Designing a minibinder against a DUF4783 domain

The binder studied here covers a surface built mostly from β-strands on a DUF4783 domain-containing protein from Sphingobacteriales bacterium UPWRP_1. Acidic and basic side chains lie there alongside aromatic and aliphatic ones. All structures and outcomes described are model predictions, and none is an experimental measurement.

Target sequence: MKKLFWSAIVMVTFLLTMPMQAQSNINESVRTALKSGNAASLAQYLAANIDIVTPDDDDRFSKTEAVLKLSHFFAQYRPTSFVIKHETNAPNGARYLIGNLGTSGGIFRTSMLIRNNAIVEIAFEQ

Starting binder, 84 residues: MKIPARALAREIRQVDPEEYLALEVEDDEEYVEVDPDASPEGLVEIFRQLLRAYGMPPDGLTPEKLAALGERGRELVRRYAARQ

In silico complex, binder last:
């Protein structure tokens, strides 16, 4: 009787904790999306309002607008590779990723500011 | 001209992320008045004033990083001027 009760509690606990590891993989999802030029797959990681810097844009956009701006940038500069070069954590909990995006139009230094598991800023600079 | 303080903070982080990543401007309504014809040296002083306002040490930037920040400031002003 007691063994069956404790086994049920453990199984429920495992089910409740499994999603947490999937949420910690933002770096892999971002790497894949940037490498493939798939702006739509970034949408789930974008904050509701996000700063986008490209050669043609330097402004704050809604998530929906940001996906369109990123799609336009990737159409202009077709990605071929993405390599993370640096990652820093701040005392306030922010994360900063810097990498190199290889494209048909050259290499862009790419930076992303991440807060609360959401991207609040993306900049592409040559 | 008015430039968002968050855009100025971004330029500082780009020059030295290890020192200034904690610099974050969350108020979308915070702007800095900038002379569109300011020299790179004048723009460096605006960045230093922002750092002081946020309690960050402006003296942590090397001369090479200050020169880079001045050039980044000129480009930022150029981009914002082109938005008219």
């Amino acid at each position: 009787m007691k063994k069956l009760f404790w086994s049920a509690i453990v199984m429920v606990t495992f089910l409740l904790t499994m999603p947490m590891q999937a949420q910690s993989n933002i770096n892999e999802s971002v790497r894949t999306a940037l490498k493939s030029g798939n702006a739509a797959s970034l949408a789930q990681y974008l904050a509701a309002n996000i700063d986008i810097v490209t050669p043609d844009d330097d402004d704050r956009f809604s998530k929906t607008e940001a996906v369109l701006k990123l799609s336009h940038f990737f159409a202009q500069y077709r990605p071929t590779s993405f390599v993370i070069k640096h990652e820093t954590n701040a005392p306030n909990g922010a994360r900063y990723l810097i990498g190199n995006l290889g494209t048909s139009g050259g290499i862009f230094r790419t930076s992303m500011l991440i807060r609360n598991n959401a991207i609040v800023e993306i900049a592409f600079e040559q | 001209m008015k430039i968002p303080a968050r855009a100025l903070a971004r330029e500082i982080r780009q020059v030295d992320p290890e020192e200034y990543l904690a610099l974050e401007v969350e108020d979308d309504e915070e702007y800095v008045e900038v002379d569109p014809d300011a020299s790179p040296e004048g723009l460096v002083e605006i960045f230093r004033q922002l750092l002081r306002a946020y309690g960050m040490p402006p003296d942590g930037l090397t001369p090479e990083k200050l020169a880079a920040l001045g050039e980044r400031g000129r480009e930022l002003v150029r981009r914002y001027a082109a938005r008219q």

The binder's first helix presents R6, R10 and R13 to the target's acidic D51, D58 and E121, while binder Q14 hydrogen-bonds to target Y96, R109 and S111. The following loop crosses target Y96 and T88, then brings acidic side chains to target R115 and R60. The third helix reaches target E125, D58 and D59. Each variant is made from the current lead, initially this starting binder, and compared with it. Substitutions always refer to the binder.

Variant 1. R13W, in the first helix, weakens the modelled interaction. The arginine forms a salt bridge with target E121, whereas tryptophan rests against target Y96 and L113. The bulky ring may fit this spot imperfectly despite its nonpolar contacts, and the starting binder remains the lead.

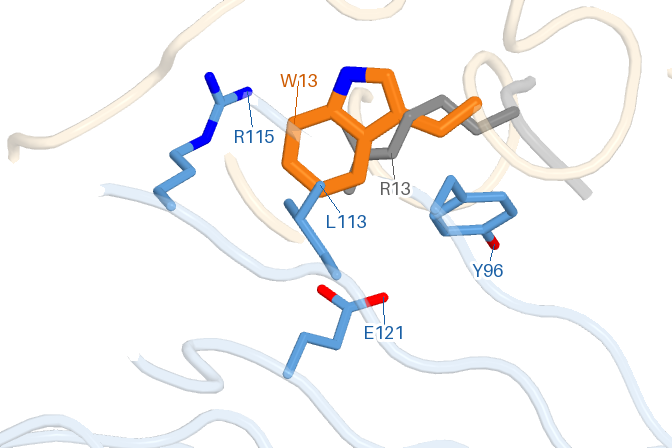
R13W near target Y96, L113, R115 and E121, with the old side chain in gray, the new one in orange and target residues in blue. Here and below, any dashes link polar atoms that lie close in one sampled model; a bond that most other predictions lack is treated as absent in the text.

Variant 2. R10K in the first helix and L21G in the loop together give a weaker modelled interaction. Lysine preserves the arginine's contacts with target V53 and E121 and its salt bridge to D58. Leucine lies across target T88, N89, A90 and Y96, but glycine only grazes T88 and Y96. Lost packing or a more flexible loop could be responsible, although neither substitution is tested alone.

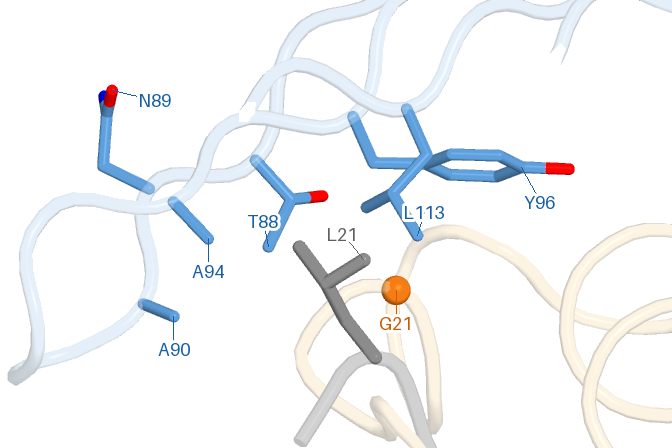
L21G beside target T88, N89, A90, A94, Y96 and L113.

Variant 3. With R72N in the third helix, the modelled interaction gets weaker. The arginine pairs with target E125, while the shorter, neutral asparagine makes no lasting contact. Binder R83 also loses its salt bridge to target D59. Position 72 appears to need length, positive charge or both to engage E125.

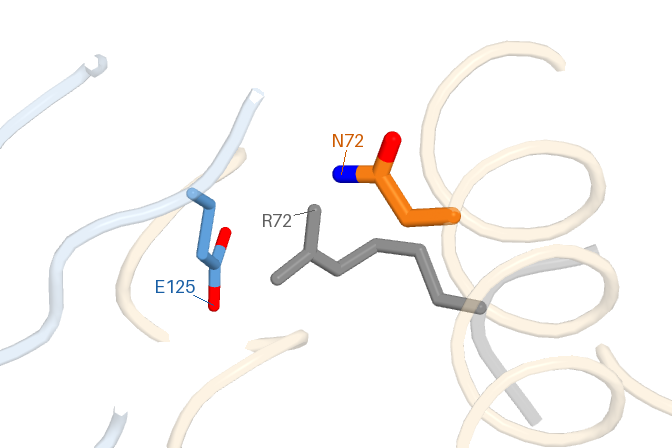
R72N and target E125.

Variant 4. The loop substitution E18T leaves the modelled interaction essentially unchanged. Glutamate lies against target H86 and hydrogen-bonds to it, whereas threonine merely brushes target T88. The H86 contact therefore seems dispensable. The lead retains E18.

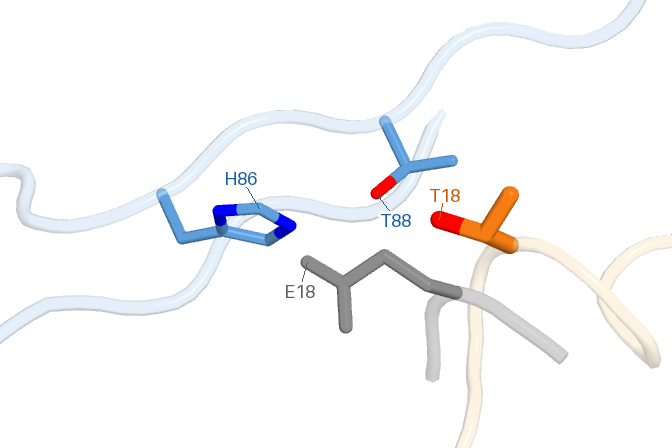
E18T beside target H86 and T88.

Variant 5. R6K, in the first helix, makes the modelled interaction weaker. Lysine keeps the salt bridge to target D51 and remains near the like-charged target R60, but no longer lies against it. Elsewhere, binder R10 gains a salt bridge to target E121, while binder R79 and R83 lose theirs to target D58 and D59. Arginine's broad, flat guanidinium group may help seat the binder in a way that charge alone does not.

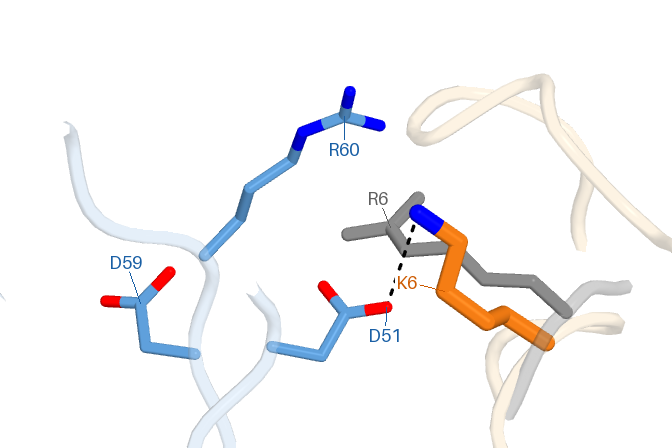
R6K among target D51, D59 and R60.

Variant 6. R83K, at the end of the third helix, makes the modelled interaction stronger. Like arginine, lysine hydrogen-bonds to the backbone of target D58 and forms a salt bridge with D59, but it also nestles against D58. Its slimmer tip plausibly allows a closer fit to this acidic edge. This variant becomes the current lead, and K83 is carried forward.

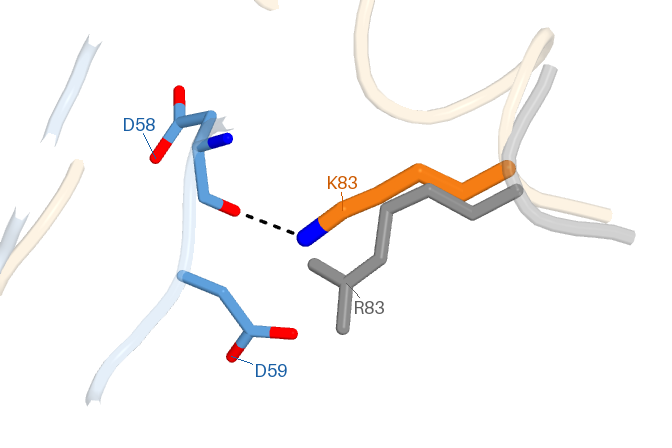
R83K beside target D58 and D59.

Variant 7. Combining A22S in the loop with R79Y in the third helix weakens the modelled interaction greatly. Both alanine and serine make only glancing contact with target A90 and N92. At position 79, tyrosine lies against target D57 and D58 and hydrogen-bonds to the D58 backbone, but the arginine's salt bridge to D58 is gone. Binder Y80 also loses contact with that residue. Removing a positive charge beside several aspartates is a likely cost, though the serine may contribute.

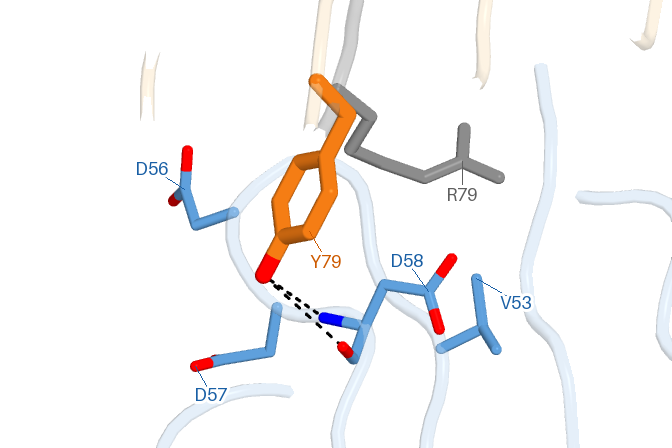
R79Y near target V53, D56, D57 and D58.

Variant 8. When E18V and L21K are both placed in the loop, the modelled interaction gets weaker. Valine gives up the glutamate's hydrogen bond to target H86 and its contact with T88. In the current lead, L21 spreads over target T88, N89, A90, A94, R95 and Y96, of which lysine retains T88 and A90. Since variant 4 tolerates losing the H86 bond, a charged side chain on this largely uncharged patch is the likelier problem, but the effects cannot be separated.

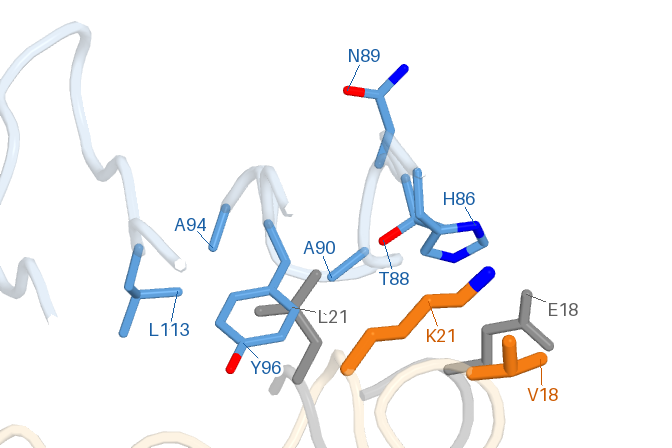
L21K and E18V near target H86, T88, N89, A90, A94, Y96 and L113.

Variant 9. R79F yields a weaker modelled interaction. Phenylalanine extends from the third helix over target D56, D57 and D58, but cannot replace the salt bridge to D58. Binder R6 picks up a bridge to that aspartate, apparently without making up the loss. Together with variant 7, this suggests that the acidic stretch prefers a positive charge to a broad aromatic contact.

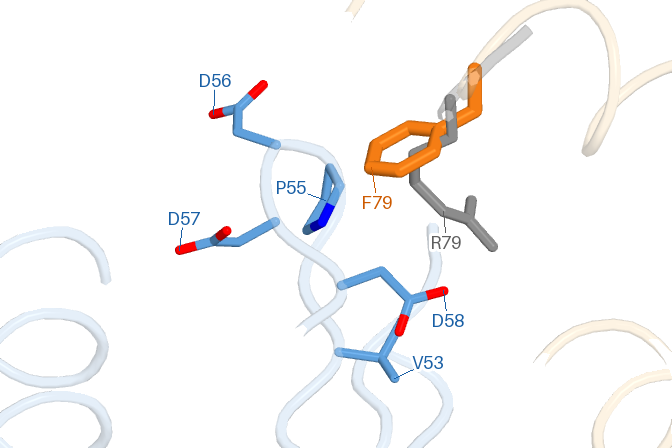
R79F near target V53, P55, D56, D57 and D58.

Variant 10. R10Y and R13K, both in the first helix, leave the modelled interaction far weaker. In the lead, R10 lies against target V53 and E121 and pairs with D58, while R13 touches target L113 and pairs with E121. The variant cannot be placed reliably on the target, so its contacts are unknown. Lysine preserves the charge at position 13, which casts suspicion on the tyrosine without proving it responsible.

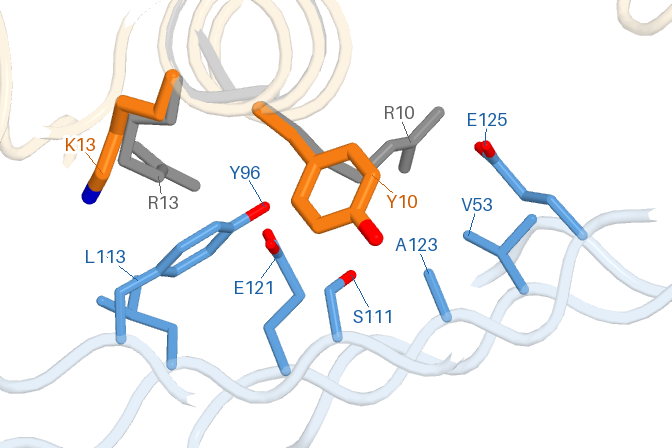
R10Y and R13K laid onto the earlier design's pose, with target V53, Y96, S111, L113, E121, A123 and E125.

Variant 11. With R13H, the modelled interaction stays about the same. Histidine trades the arginine's contact with target L113 and salt bridge to E121 for a place against target Y96. That bridge is evidently not essential, so the result with tryptophan may owe more to ring size than to lost charge. The lead keeps R13.

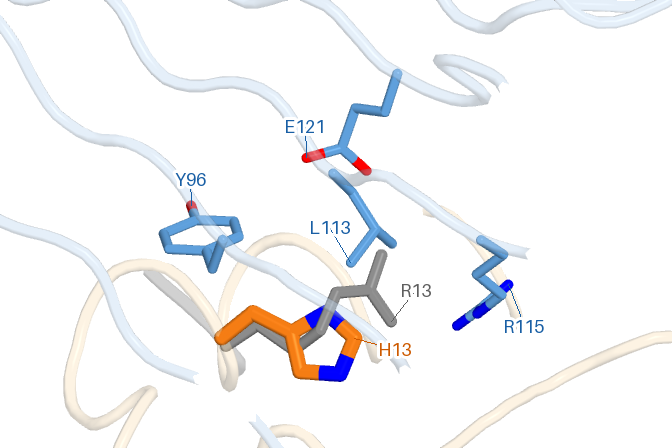
R13H near target Y96, L113, R115 and E121.

Variant 12. D28E, in the loop, has no appreciable effect on the modelled interaction. Aspartate and glutamate both lie against target R60 and form a salt bridge with it. The flexible arginine can presumably accommodate the extra methylene group, and D28 stays in the lead.

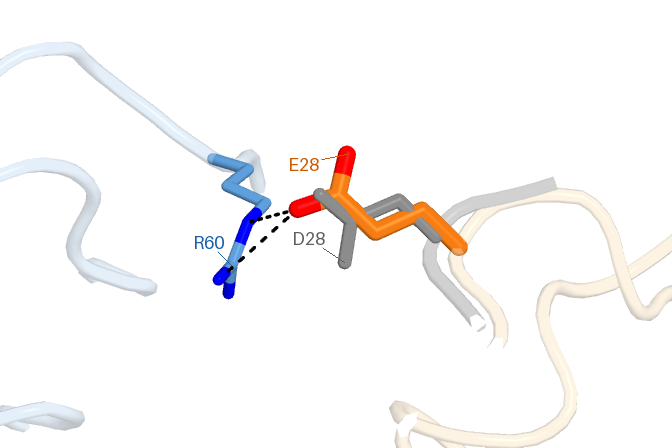
D28E and target R60.

Variant 13. R10V and R13L together make the modelled interaction much weaker. These nonpolar side chains remove the first helix's charged partners for target D58 and E121, and no dependable arrangement of the complex emerges. Because histidine is tolerated at position 13, losing R10 is the more probable cause, although leucine is not tested alone.

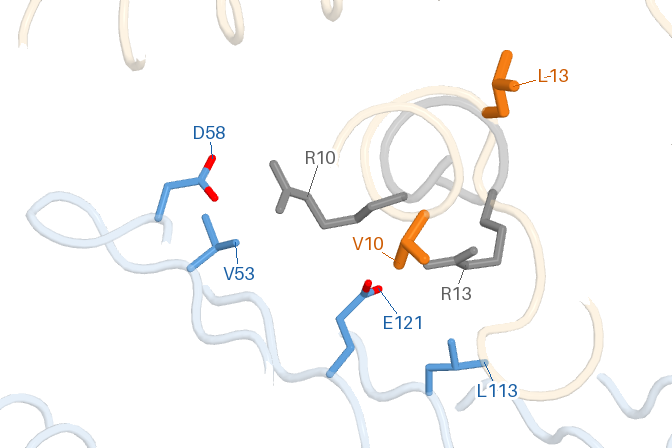
R13L and R10V laid onto the earlier design's pose, with target V53, D58, L113 and E121.

Variant 14. Pairing R10Y with Q14R in the first helix sharply weakens the modelled interaction. The binder's position is again too uncertain to assign contacts. Besides removing R10, the variant replaces a glutamine that hydrogen-bonds to target Y96, R109 and S111 with an arginine that could repel R109. Variant 10 shares R10Y and fares similarly, so little can be concluded about Q14R itself.

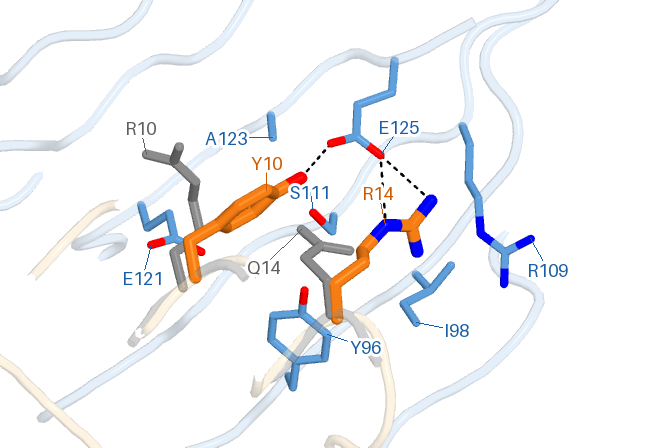
Q14R and R10Y with target Y96, I98, R109, S111, E121, A123 and E125.

Variant 15. The loop substitution E24R results in a weaker modelled interaction. Glutamate forms a salt bridge with target R115. Arginine lies against target L113, R115 and V120, but brings positive charge close to both R115 and R60. Binder D28 loses its bridge to target R60, and binder R6 shifts from target D51 to D58 and D59. Repulsion probably disturbs this whole group of charge pairs.

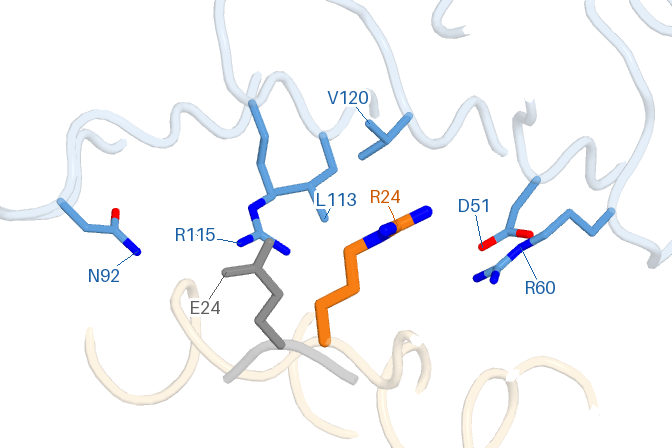
E24R among target D51, R60, N92, L113, R115 and V120.

Variant 16. After R10Q, the modelled interaction is far weaker. Glutamine still touches target E121 and finds a hydrogen bond to D51, but loses both the V53 contact and the salt bridge to D58. This single substitution shows that position 10 matters in its own right. Arginine probably suits it because its long stem can cover the valine while its charged tip reaches the aspartate.

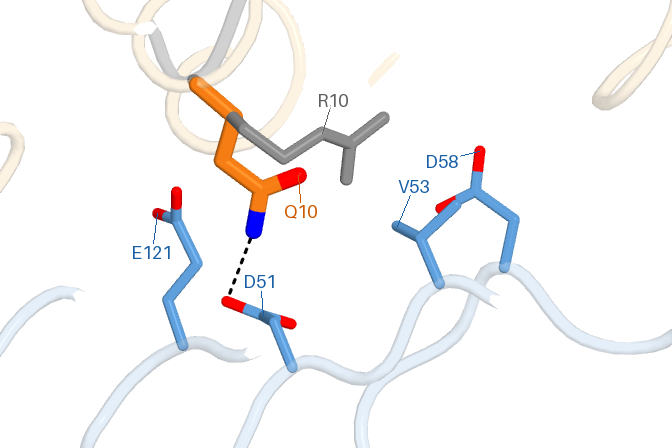
R10Q among target D51, V53, D58 and E121.

Variant 17. R72H, in the third helix, weakens the modelled interaction. Histidine, shorter than arginine and mostly neutral, gives up the salt bridge to target E125 and finds no stable partner. Binder Q14 also loses its hydrogen bonds to target Y96 and R109. As with asparagine, failure to engage E125 is the likely reason.

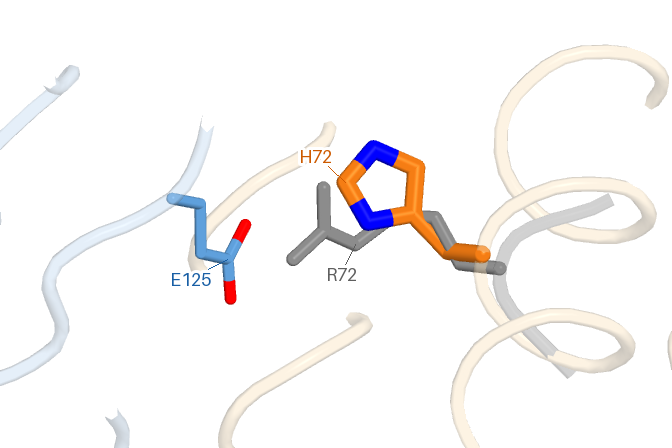
R72H and target E125.

Variant 18. With L21A in the loop and Y31V in the second strand, the modelled interaction gets stronger. Alanine retains only target T88 from the leucine's broad footprint, and neither side chain at position 31 contacts the target consistently. However, the backbone of binder A22 gains a hydrogen bond to target N92, while binder R13 and P17 gain contacts with target Y96 and I98, respectively. Binder E18 leaves target T88, and R79 lies less closely against target D58 while keeping its salt bridge. Alanine may let the loop settle differently without glycine's flexibility or lysine's charge, or valine may act through the binder's fold. Neither can be credited alone, and both are carried forward.

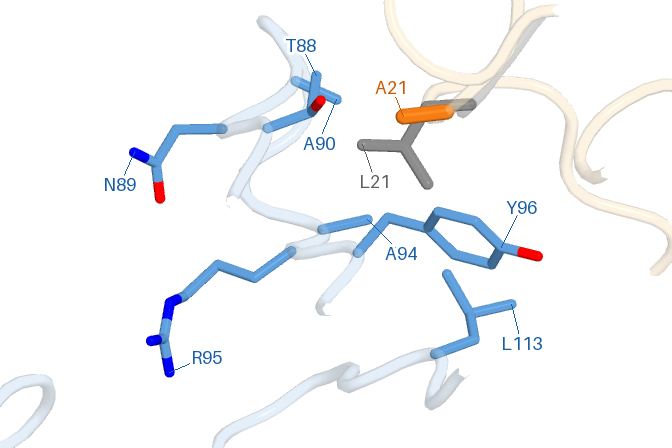
L21A beside target T88, N89, A90, A94, R95, Y96 and L113.

The best design overall is variant 18, which carries L21A, Y31V and R83K. Its modelled interaction is far stronger than that of the starting binder, and its interface is predicted with confidence.

Final binder: MKIPARALAREIRQVDPEEYAALEVEDDEEVVEVDPDASPEGLVEIFRQLLRAYGMPPDGLTPEKLAALGERGRELVRRYAAKQ

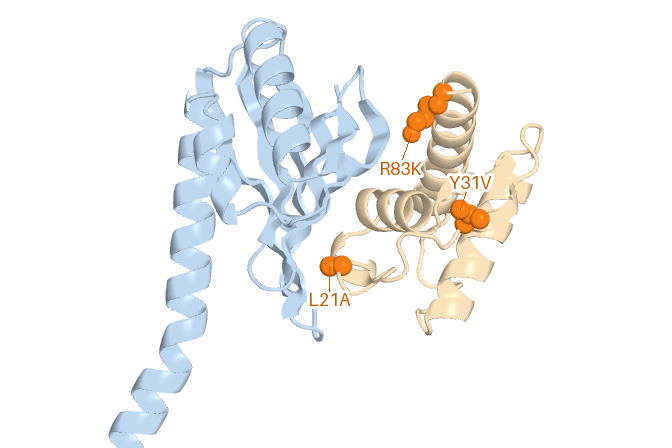
The final complex, with the target in pale blue, the binder in pale orange and side chains that differ from the start as orange spheres.

The predictions favor a binder that matches this target's charges closely. Arginine at binder position 10, spanning target V53, E121 and D58, has the strongest support. Arginine is also favored at position 6 for target D51, at 72 for E125 and at 79 for D58, whereas lysine is preferred at 83, beside D58 and D59. The target's basic patch suits acidic partners, with glutamate at binder position 24 for R115 and either aspartate or glutamate at 28 for R60.

Around target Y96, the best design keeps the hydrogen bonds of binder Q14 and the nonpolar contact of P17, though neither is tested in isolation. Binder position 13 accepts arginine or histidine, 18 accepts glutamate or threonine, and alanine at 21 is favored in combination with valine at 31. The predictions argue against neutral side chains at binder positions 10 and 72, aromatic rings at 79, tryptophan at 13 and a positive charge at 24.